# Substitutions in a minibinder against a bacterial DUF1330 domain-containing protein

The target is a DUF1330 domain-containing protein from bacteria.

Target sequence: MDEYFLEPTQQAGAQLFSRGLTGEVVMLNLLRFKDIADYAAHPEIAPEAAISGKAAFQKYIDHAQPFLKSSGGELMFMGTGGPFFIGPDHEQWDLVMLVKQRSLADFMAFASNPEYLAGLGHRTAALQDSRLLPIVQSKDGNIE

Starting binder sequence: QRYPKLSPAAFRIFKRAFRLLVQIYRAALRLNPGGSATNRQLARELRAIIEDQGRRLREYAKQ

Predicted starting complex, target first:
Amino acid sequence: MDEYFLEPTQQAGAQLFSRGLTGEVVMLNLLRFKDIADYAAHPEIAPEAAISGKAAFQKYIDHAQPFLKSSGGELMFMGTGGPFFIGPDHEQWDLVMLVKQRSLADFMAFASNPEYLAGLGHRTAALQDSRLLPIVQSKDGNIE
Amino acid sequence: QRYPKLSPAAFRIFKRAFRLLVQIYRAALRLNPGGSATNRQLARELRAIIEDQGRRLREYAKQ
Repeated sequence: MDEYFLEPTQQAGAQLFSRGLTGEVVMLNLLRFKDIADYAAHPEIAPEAAISGKAAFQKYIDHAQPFLKSSGGELMFMGTGGPFFIGPDHEQWDLVMLVKQRSLADFMAFASNPEYLAGLGHRTAALQDSRLLPIVQSKDGNIE
Repeated sequence: QRYPKLSPAAFRIFKRAFRLLVQIYRAALRLNPGGSATNRQLARELRAIIEDQGRRLREYAKQ
């Protein structure tokens, strides 16, 4: 009922690799912000005054941007969301991002880079809930 | 090549991420023991990442 998803699991990671994806992968992010960012788990990077979850997520994006670029990744699209038009009435997502990586290996190197991870606490502080769905761009409008 | 210095909090995050990475690798091997050529290549690439991050983890642990 009130289950939130903020971190990957070993099972989800193993399932992703077992899909045998080749080539580029796109990470679909669905993100729901806290009203007020919660730095309890990462007090060392907390701002002096309270900030919104949205503002905290912006700090994470700014931190992550050079690491994404260095890994060969690309922010393809970012858009403000809201409630579904088709979907559960109570479910909403505040931000949607599509992030491309050249390969699954490049994604894993990016996600495990300790310098990238040093700023991950801003993401943790910002988010109430999230989904990350690895997808592959279809060719020529065909469902593959 | 020098590794950038990590705060104690950043080191804890890195250690946790590394443990998860190793768990993912081991679980992927169990799900796909013979593997396709694609899966064998992905496993080699993931192992290379683990070996590199493991060296970094050991160096940070000495600081």

All structures and effects on binding described here come from computation rather than measurement.

## Round 1: F14Y and R30E

In the F14Y/R30E variant, predicted recognition of the target is poorer than in the starting design, which remains the parent (the best design so far). In the parent's first helix, F14 rests against target P114, while R30 only grazes target Q10. The variant cannot be placed on the target with confidence, so its contacts do not reveal which substitution is responsible.

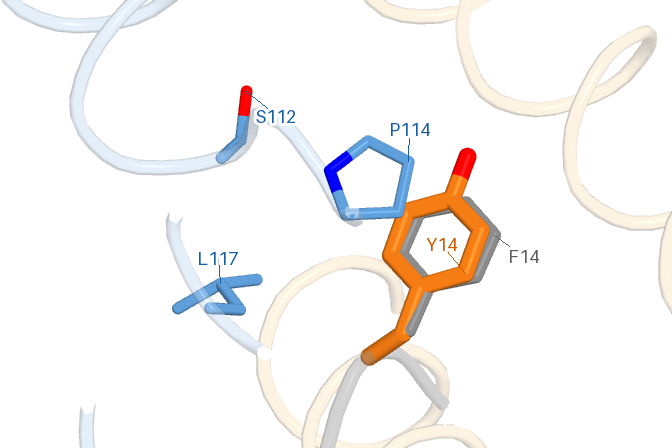
F14Y near target S112, P114 and L117, with the old side chain in gray, the new one in orange and target residues in blue. These views use one predicted model apiece and draw its polar contacts as dashes; some don't hold up in repeat predictions, and the text doesn't count them.

## Round 2: Q23G

The substitution under evaluation is Q23G, and the resulting design is predicted to bind more tightly than the parent. Binder Q23, in helix 1, lies against target Q10, whereas glycine, which has no side chain, hardly reaches it. Removing the glutamine may relieve crowding there, although the contacts alone do not establish this. Q23G is carried forward.

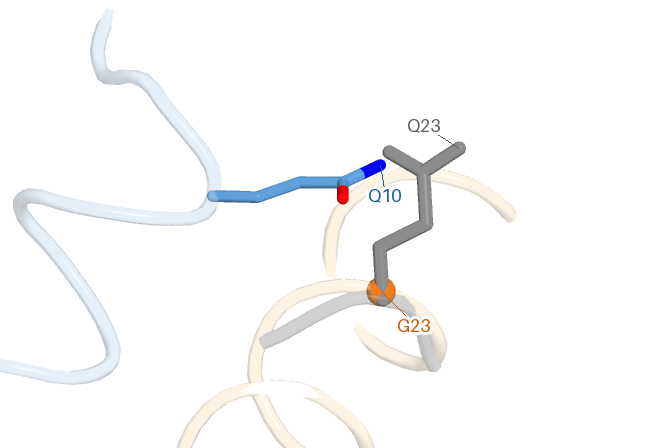
Q23G beside target Q10.

## Round 3: I49V

When I49V is introduced, the modelled complex is tighter. In helix 2, I49 contacts target A105, M108 and A109, and the shorter valine keeps only the alanines. Target M108 now meets binder L21 and L46 instead, binder L42 reaches target L21, and binder E45 draws away from target A105. The smaller side chain plausibly lets nearby leucines settle against the target. I49V joins Q23G in the parent.

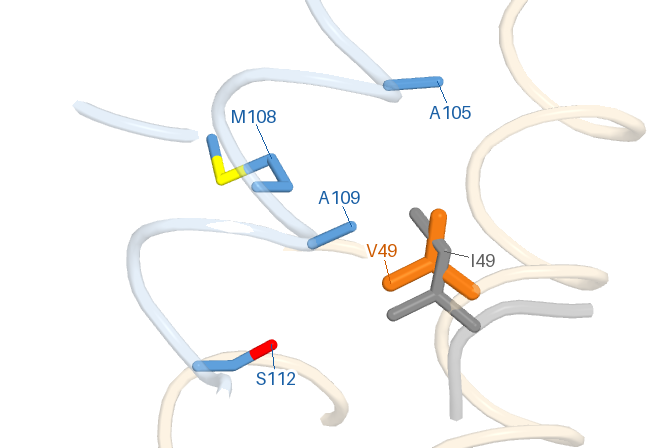
I49V with target A105, M108, A109 and S112.

## Round 4: I13F

Carrying I13F, the binder forms an interaction that is predicted to be weaker than the parent's. Binder I13, in helix 1, sits against target H42 and L117. Phenylalanine keeps H42 but trades L117 for target L120, which suggests that the ring is too bulky to occupy the same spot. The parent keeps I13.

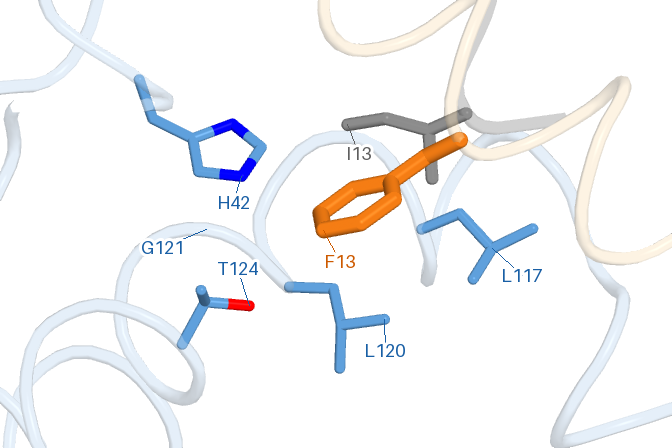
I13F among target H42, L117 and L120.

## Round 5: A27E and L42A

In the A27E/L42A variant, computed recognition of the target is essentially intact. In helix 1, E27 lies against target Q10 and A14, which alanine only brushes, and binder N32 gains a hydrogen bond to target S18. In helix 2, A42 gives up the leucine's contacts with target G20, L21 and T22 and just skims target F17. A gain may offset a loss, or both may matter little. Neither substitution is kept from this round.

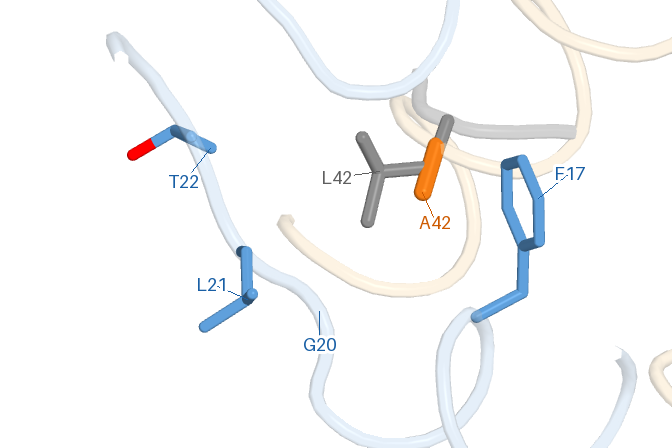
L42A next to target F17, G20, L21 and T22.

## Round 6: L20Q and R56Y

L20Q and R56Y are evaluated together, and the result is a far looser predicted binder than the parent. Binder L20, in helix 1, covers target P8, T9 and Q10. Glutamine hydrogen-bonds to Q10 and the P8 backbone but stays packed only against Q10. In helix 2, Y56 keeps the arginine's contact with target P114 but not its hydrogen bond to target N113.

Binder Q53 also loses its hydrogen bond to the backbone of target A109, while binder E45 regains target A105. Lost nonpolar contact at position 20 is a plausible cause, but neither substitution is isolated. Both are dropped.

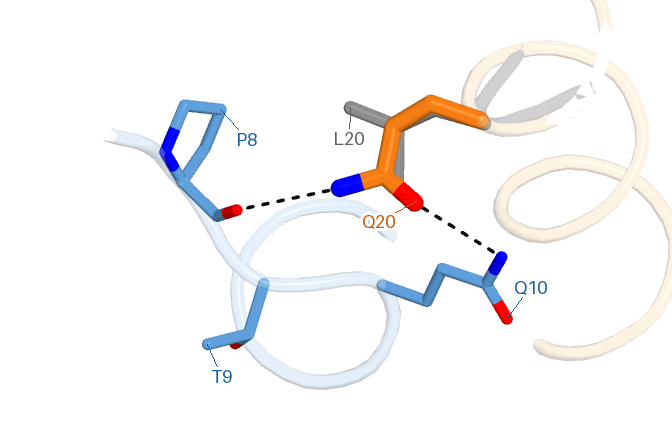
L20Q alongside target P8, T9 and Q10.

## Round 7: L42Y

When L42Y is introduced, the complex is predicted to be weaker. Leucine lies along the target loop of G20, L21 and T22. Tyrosine contacts target F17, G20 and L21 and hydrogen-bonds to the loop backbone at L21 and T22, while binder E45 regains target A105. These added contacts do not explain the decline, though fitting a large ring against the loop may carry a cost. L42 stays.

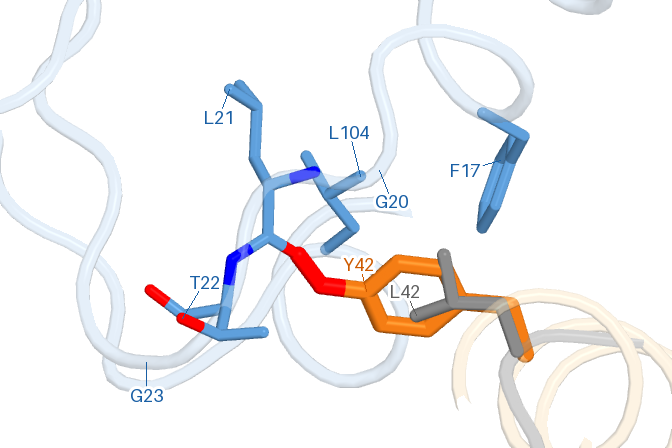
L42Y with target F17, G20, L21 and T22.

## Round 8: R19N

With R19N, the binder's modelled interaction roughly matches that of the parent. Neither arginine nor asparagine makes a lasting contact with the target from this helix 1 position, which probably explains why length and charge matter little here. The parent is unchanged.

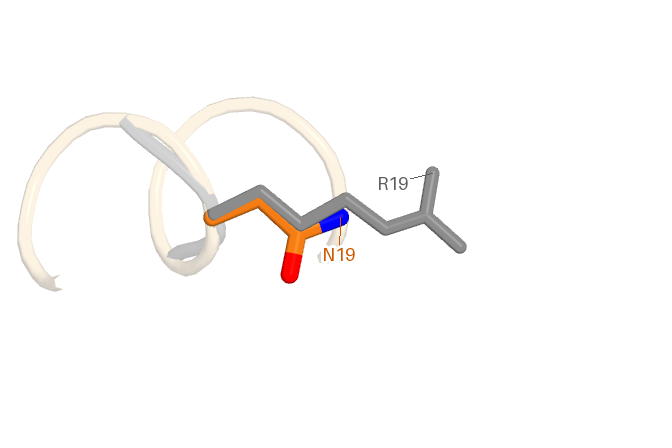
R19N, with no target residue close enough to be drawn.

## Round 9: F14W

In the F14W variant, predicted recognition of the target is poorer. Tryptophan retains the phenylalanine's contacts with target P114 and L117 and adds a hydrogen bond to the backbone of target S112. However, binder L6 loses target P114, and binder Q53 loses its hydrogen bonds to target S112 and the A109 backbone. The larger ring appears to make room at its neighbours' expense. F14 is retained.

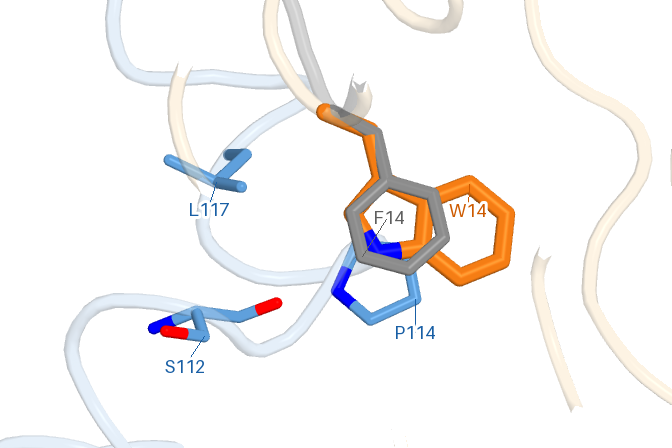
F14W beside target S112, P114 and L117.

## Round 10: L20Q and G23N

The pair under evaluation is L20Q and G23N, and the variant is expected to bind far more loosely than the parent. Binder Q20 exchanges the leucine's packing along target P8, T9 and Q10 for a hydrogen bond to the P8 backbone. Binder N23 puts a side chain back against target Q10, and binder N32 gains contact with target S18. Both variants containing L20Q fall steeply, which implicates that substitution without isolating it. The parent stands.

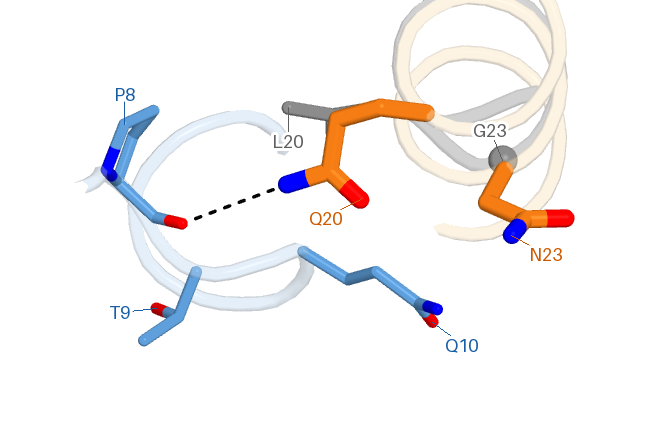
L20Q and G23N near target P8, T9 and Q10.

## Round 11: G23D and L42S

When G23D and L42S are introduced, the computed complex is weaker. Binder D23 presses on target Q10, where glycine leaves space. The small, polar S42 retains only glancing contact with target F17 and L21, and binder T38 loses target G20. Crowding at position 23, reduced coverage of the target loop, or both could be responsible. Neither substitution is kept.

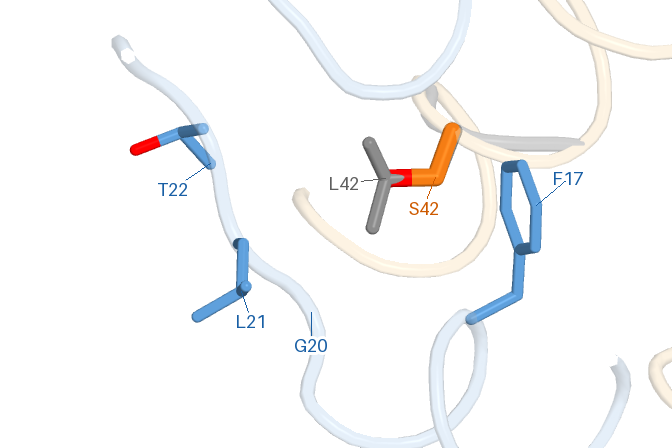
L42S facing target F17, G20, L21 and T22.

## Round 12: E45Y and Y60T

Carrying E45Y and Y60T, the binder has a far weaker predicted interaction than the parent. In the parent's second helix, E45 scarcely reaches target A105, while Y60 rests on target P114. Losing an aromatic ring against proline could be costly, but the variant yields no reliable binding geometry from which to judge either substitution. Both are discarded.

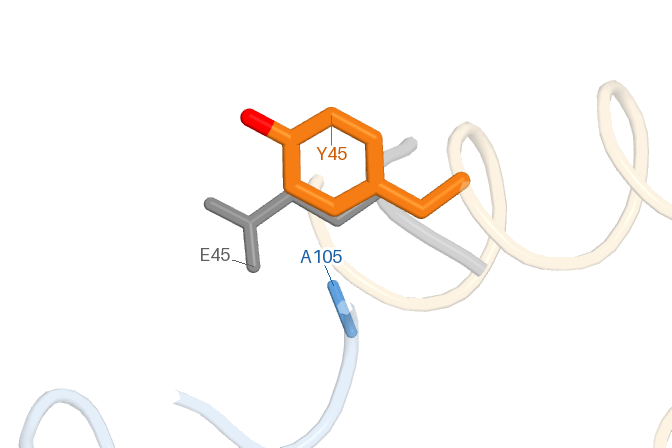
E45Y next to target A105.

## Round 13: I13V

In the I13V variant, modelled recognition of the target is about the same as in the parent. Valine loses target H42 but keeps target L117, the reverse of phenylalanine in round 4. The comparison suggests that a branched aliphatic side chain against L117 matters more than reaching H42. With no clear gain, the parent keeps I13.

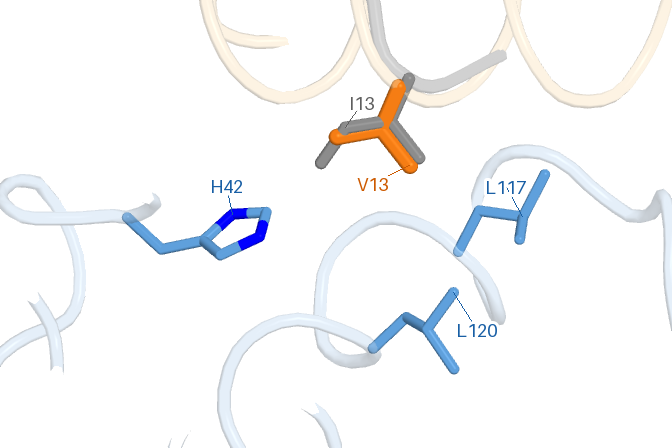
I13V with target H42, L117 and L120.

## Round 14: A27E and N39F

A27E is evaluated with N39F, and the result is a tighter predicted binder than the parent. Binder E27 again lies against target Q10 and A14, and binder N32 again hydrogen-bonds to target S18, while binder L31 loses target A14. In helix 2, N39 only skims target F17 and G20, whereas F39 packs against the F17 ring.

Covering that hydrophobic side chain is a plausible benefit, but neither substitution is tested alone, so the gain belongs to the pair. Both are carried forward.

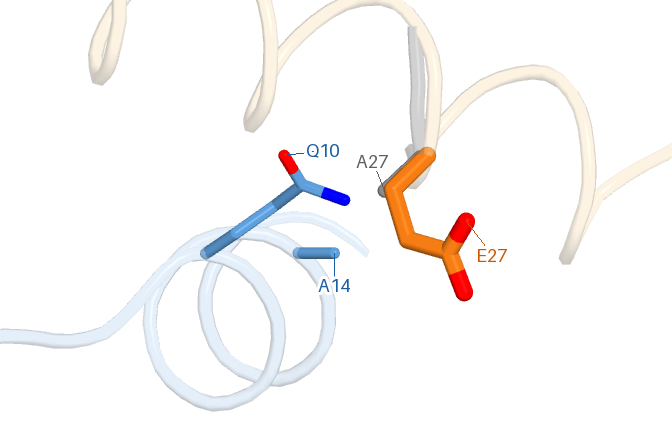
A27E beside target Q10 and A14.

## Round 15: F39L

When F39L is introduced, the predicted strength of the complex is little different. Leucine keeps the contact with target F17 and also reaches target S18. Binder A28 and A43 come into contact with F17 as binder L46 leaves it. An aliphatic side chain thus seems to serve about as well as an aromatic one here. F39 remains in the parent.

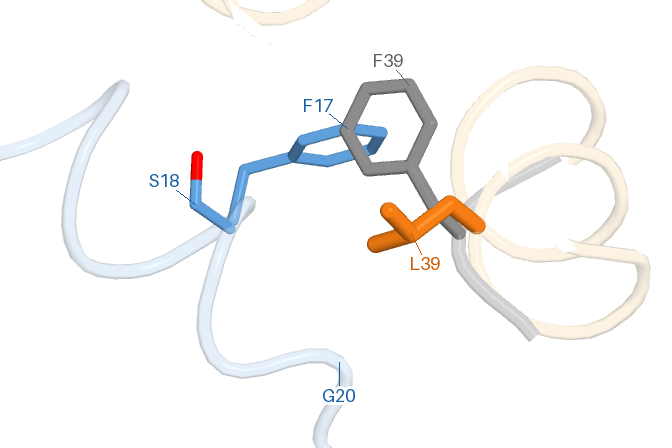
F39L near target F17, S18 and G20.

## Round 16: R56E

Bearing R56E, the binder forms a computed interaction about as strong as the parent's. Binder R56 lies against target P114 and forms a salt bridge with target E115, while glutamate loses the bridge and only brushes the proline. Tolerance of the charge reversal suggests that this bridge contributes little, as is common for ion pairs exposed to water. R56 stays.

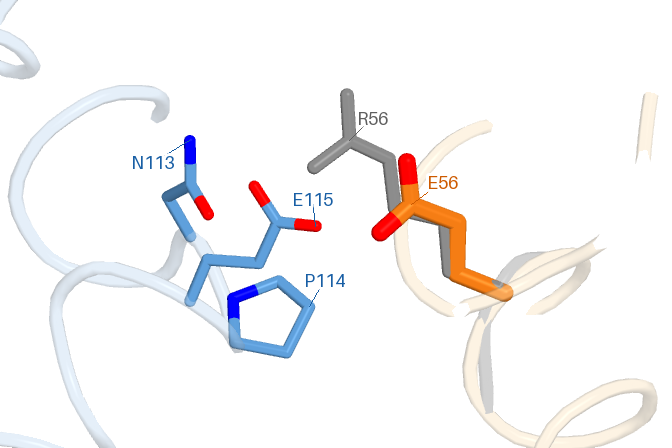
R56E with target N113, P114 and E115.

## Round 17: F14V and L46P

In the F14V/L46P variant, predicted recognition of the target is far poorer. In the parent, F14 contacts target P114, and L46 spans target F17 and M108. Valine removes the aromatic ring, and proline, which lacks a backbone amide hydrogen, may disrupt helix 2. The variant has no dependable placement on the target, so both explanations remain inferences. The parent is retained.

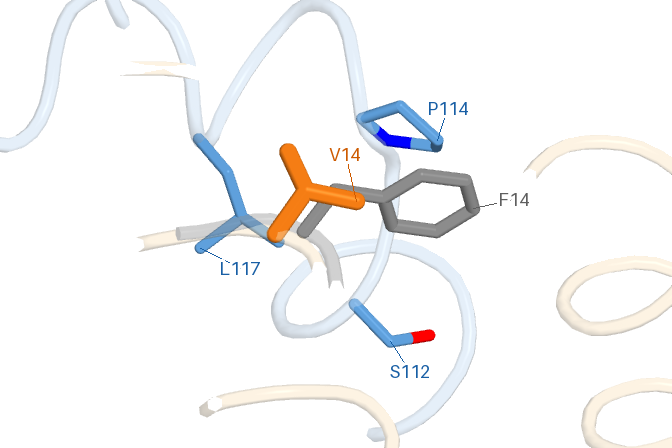
F14V alongside target S112, P114 and L117.

## Round 18: T38I

The substitution evaluated is T38I, and the variant is predicted to bind about as tightly as the parent. Binder T38, early in helix 2, touches target G20 and T22, while isoleucine touches only G20. Neither the threonine hydroxyl nor the T22 contact appears essential. T38I is not adopted.

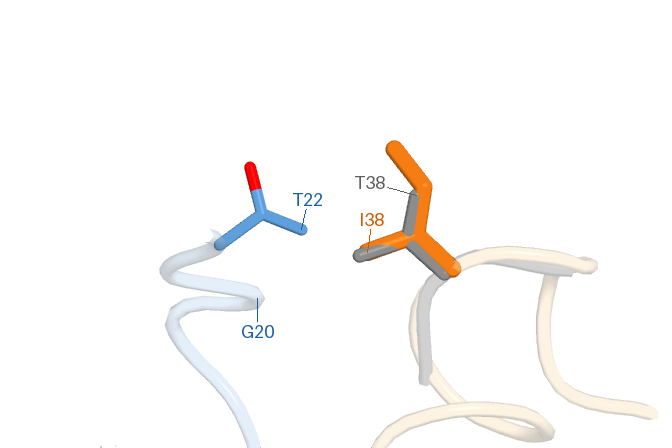
T38I beside target G20 and T22.

## The overall best design

The best design is the round 14 variant, which carries Q23G, A27E, N39F and I49V. Its predicted binding is far better than that of the starting design, and its interface is modelled with confidence.

Final sequence: QRYPKLSPAAFRIFKRAFRLLVGIYREALRLNPGGSATFRQLARELRAVIEDQGRRLREYAKQ

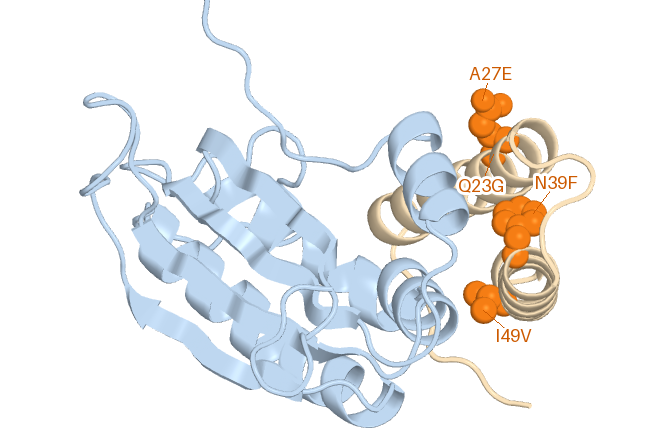
The whole final complex, with the target in pale blue, the binder in pale orange and the side chains that differ from the start as orange spheres.

## What this target wants from a binder

The predictions favor closely fitted, largely nonpolar contacts from both binder helices. On helix 1, they favor leucine at position 20 across target P8, T9 and Q10, isoleucine or valine at 13 against target L117, and phenylalanine at 14 against target P114. Glycine is preferred at 23, opposite target Q10.

On helix 2, valine is favored over isoleucine at 49, facing target A105 and A109, with binder L21 and L46 covering target M108. Phenylalanine or leucine at 39 suits target F17, at least in the company of binder E27. The best model also keeps binder L42 on the target loop at G20 and L21, binder Y60 on target P114, and binder Q53 hydrogen-bonded to target S112 and the A109 backbone, though their individual contributions are uncertain. Binder positions 19, 38 and 56 tolerate the single substitutions tried.

The predictions disfavor larger aromatic side chains at binder positions 13, 14 and 42, even where these add hydrogen bonds. The steepest losses accompany L20Q, the E45Y/Y60T pair and the F14V/L46P pair, all seen only in double substitutions. Overall, the models favor preserving hydrophobic fit over exchanging it for extra bulk or polar contacts.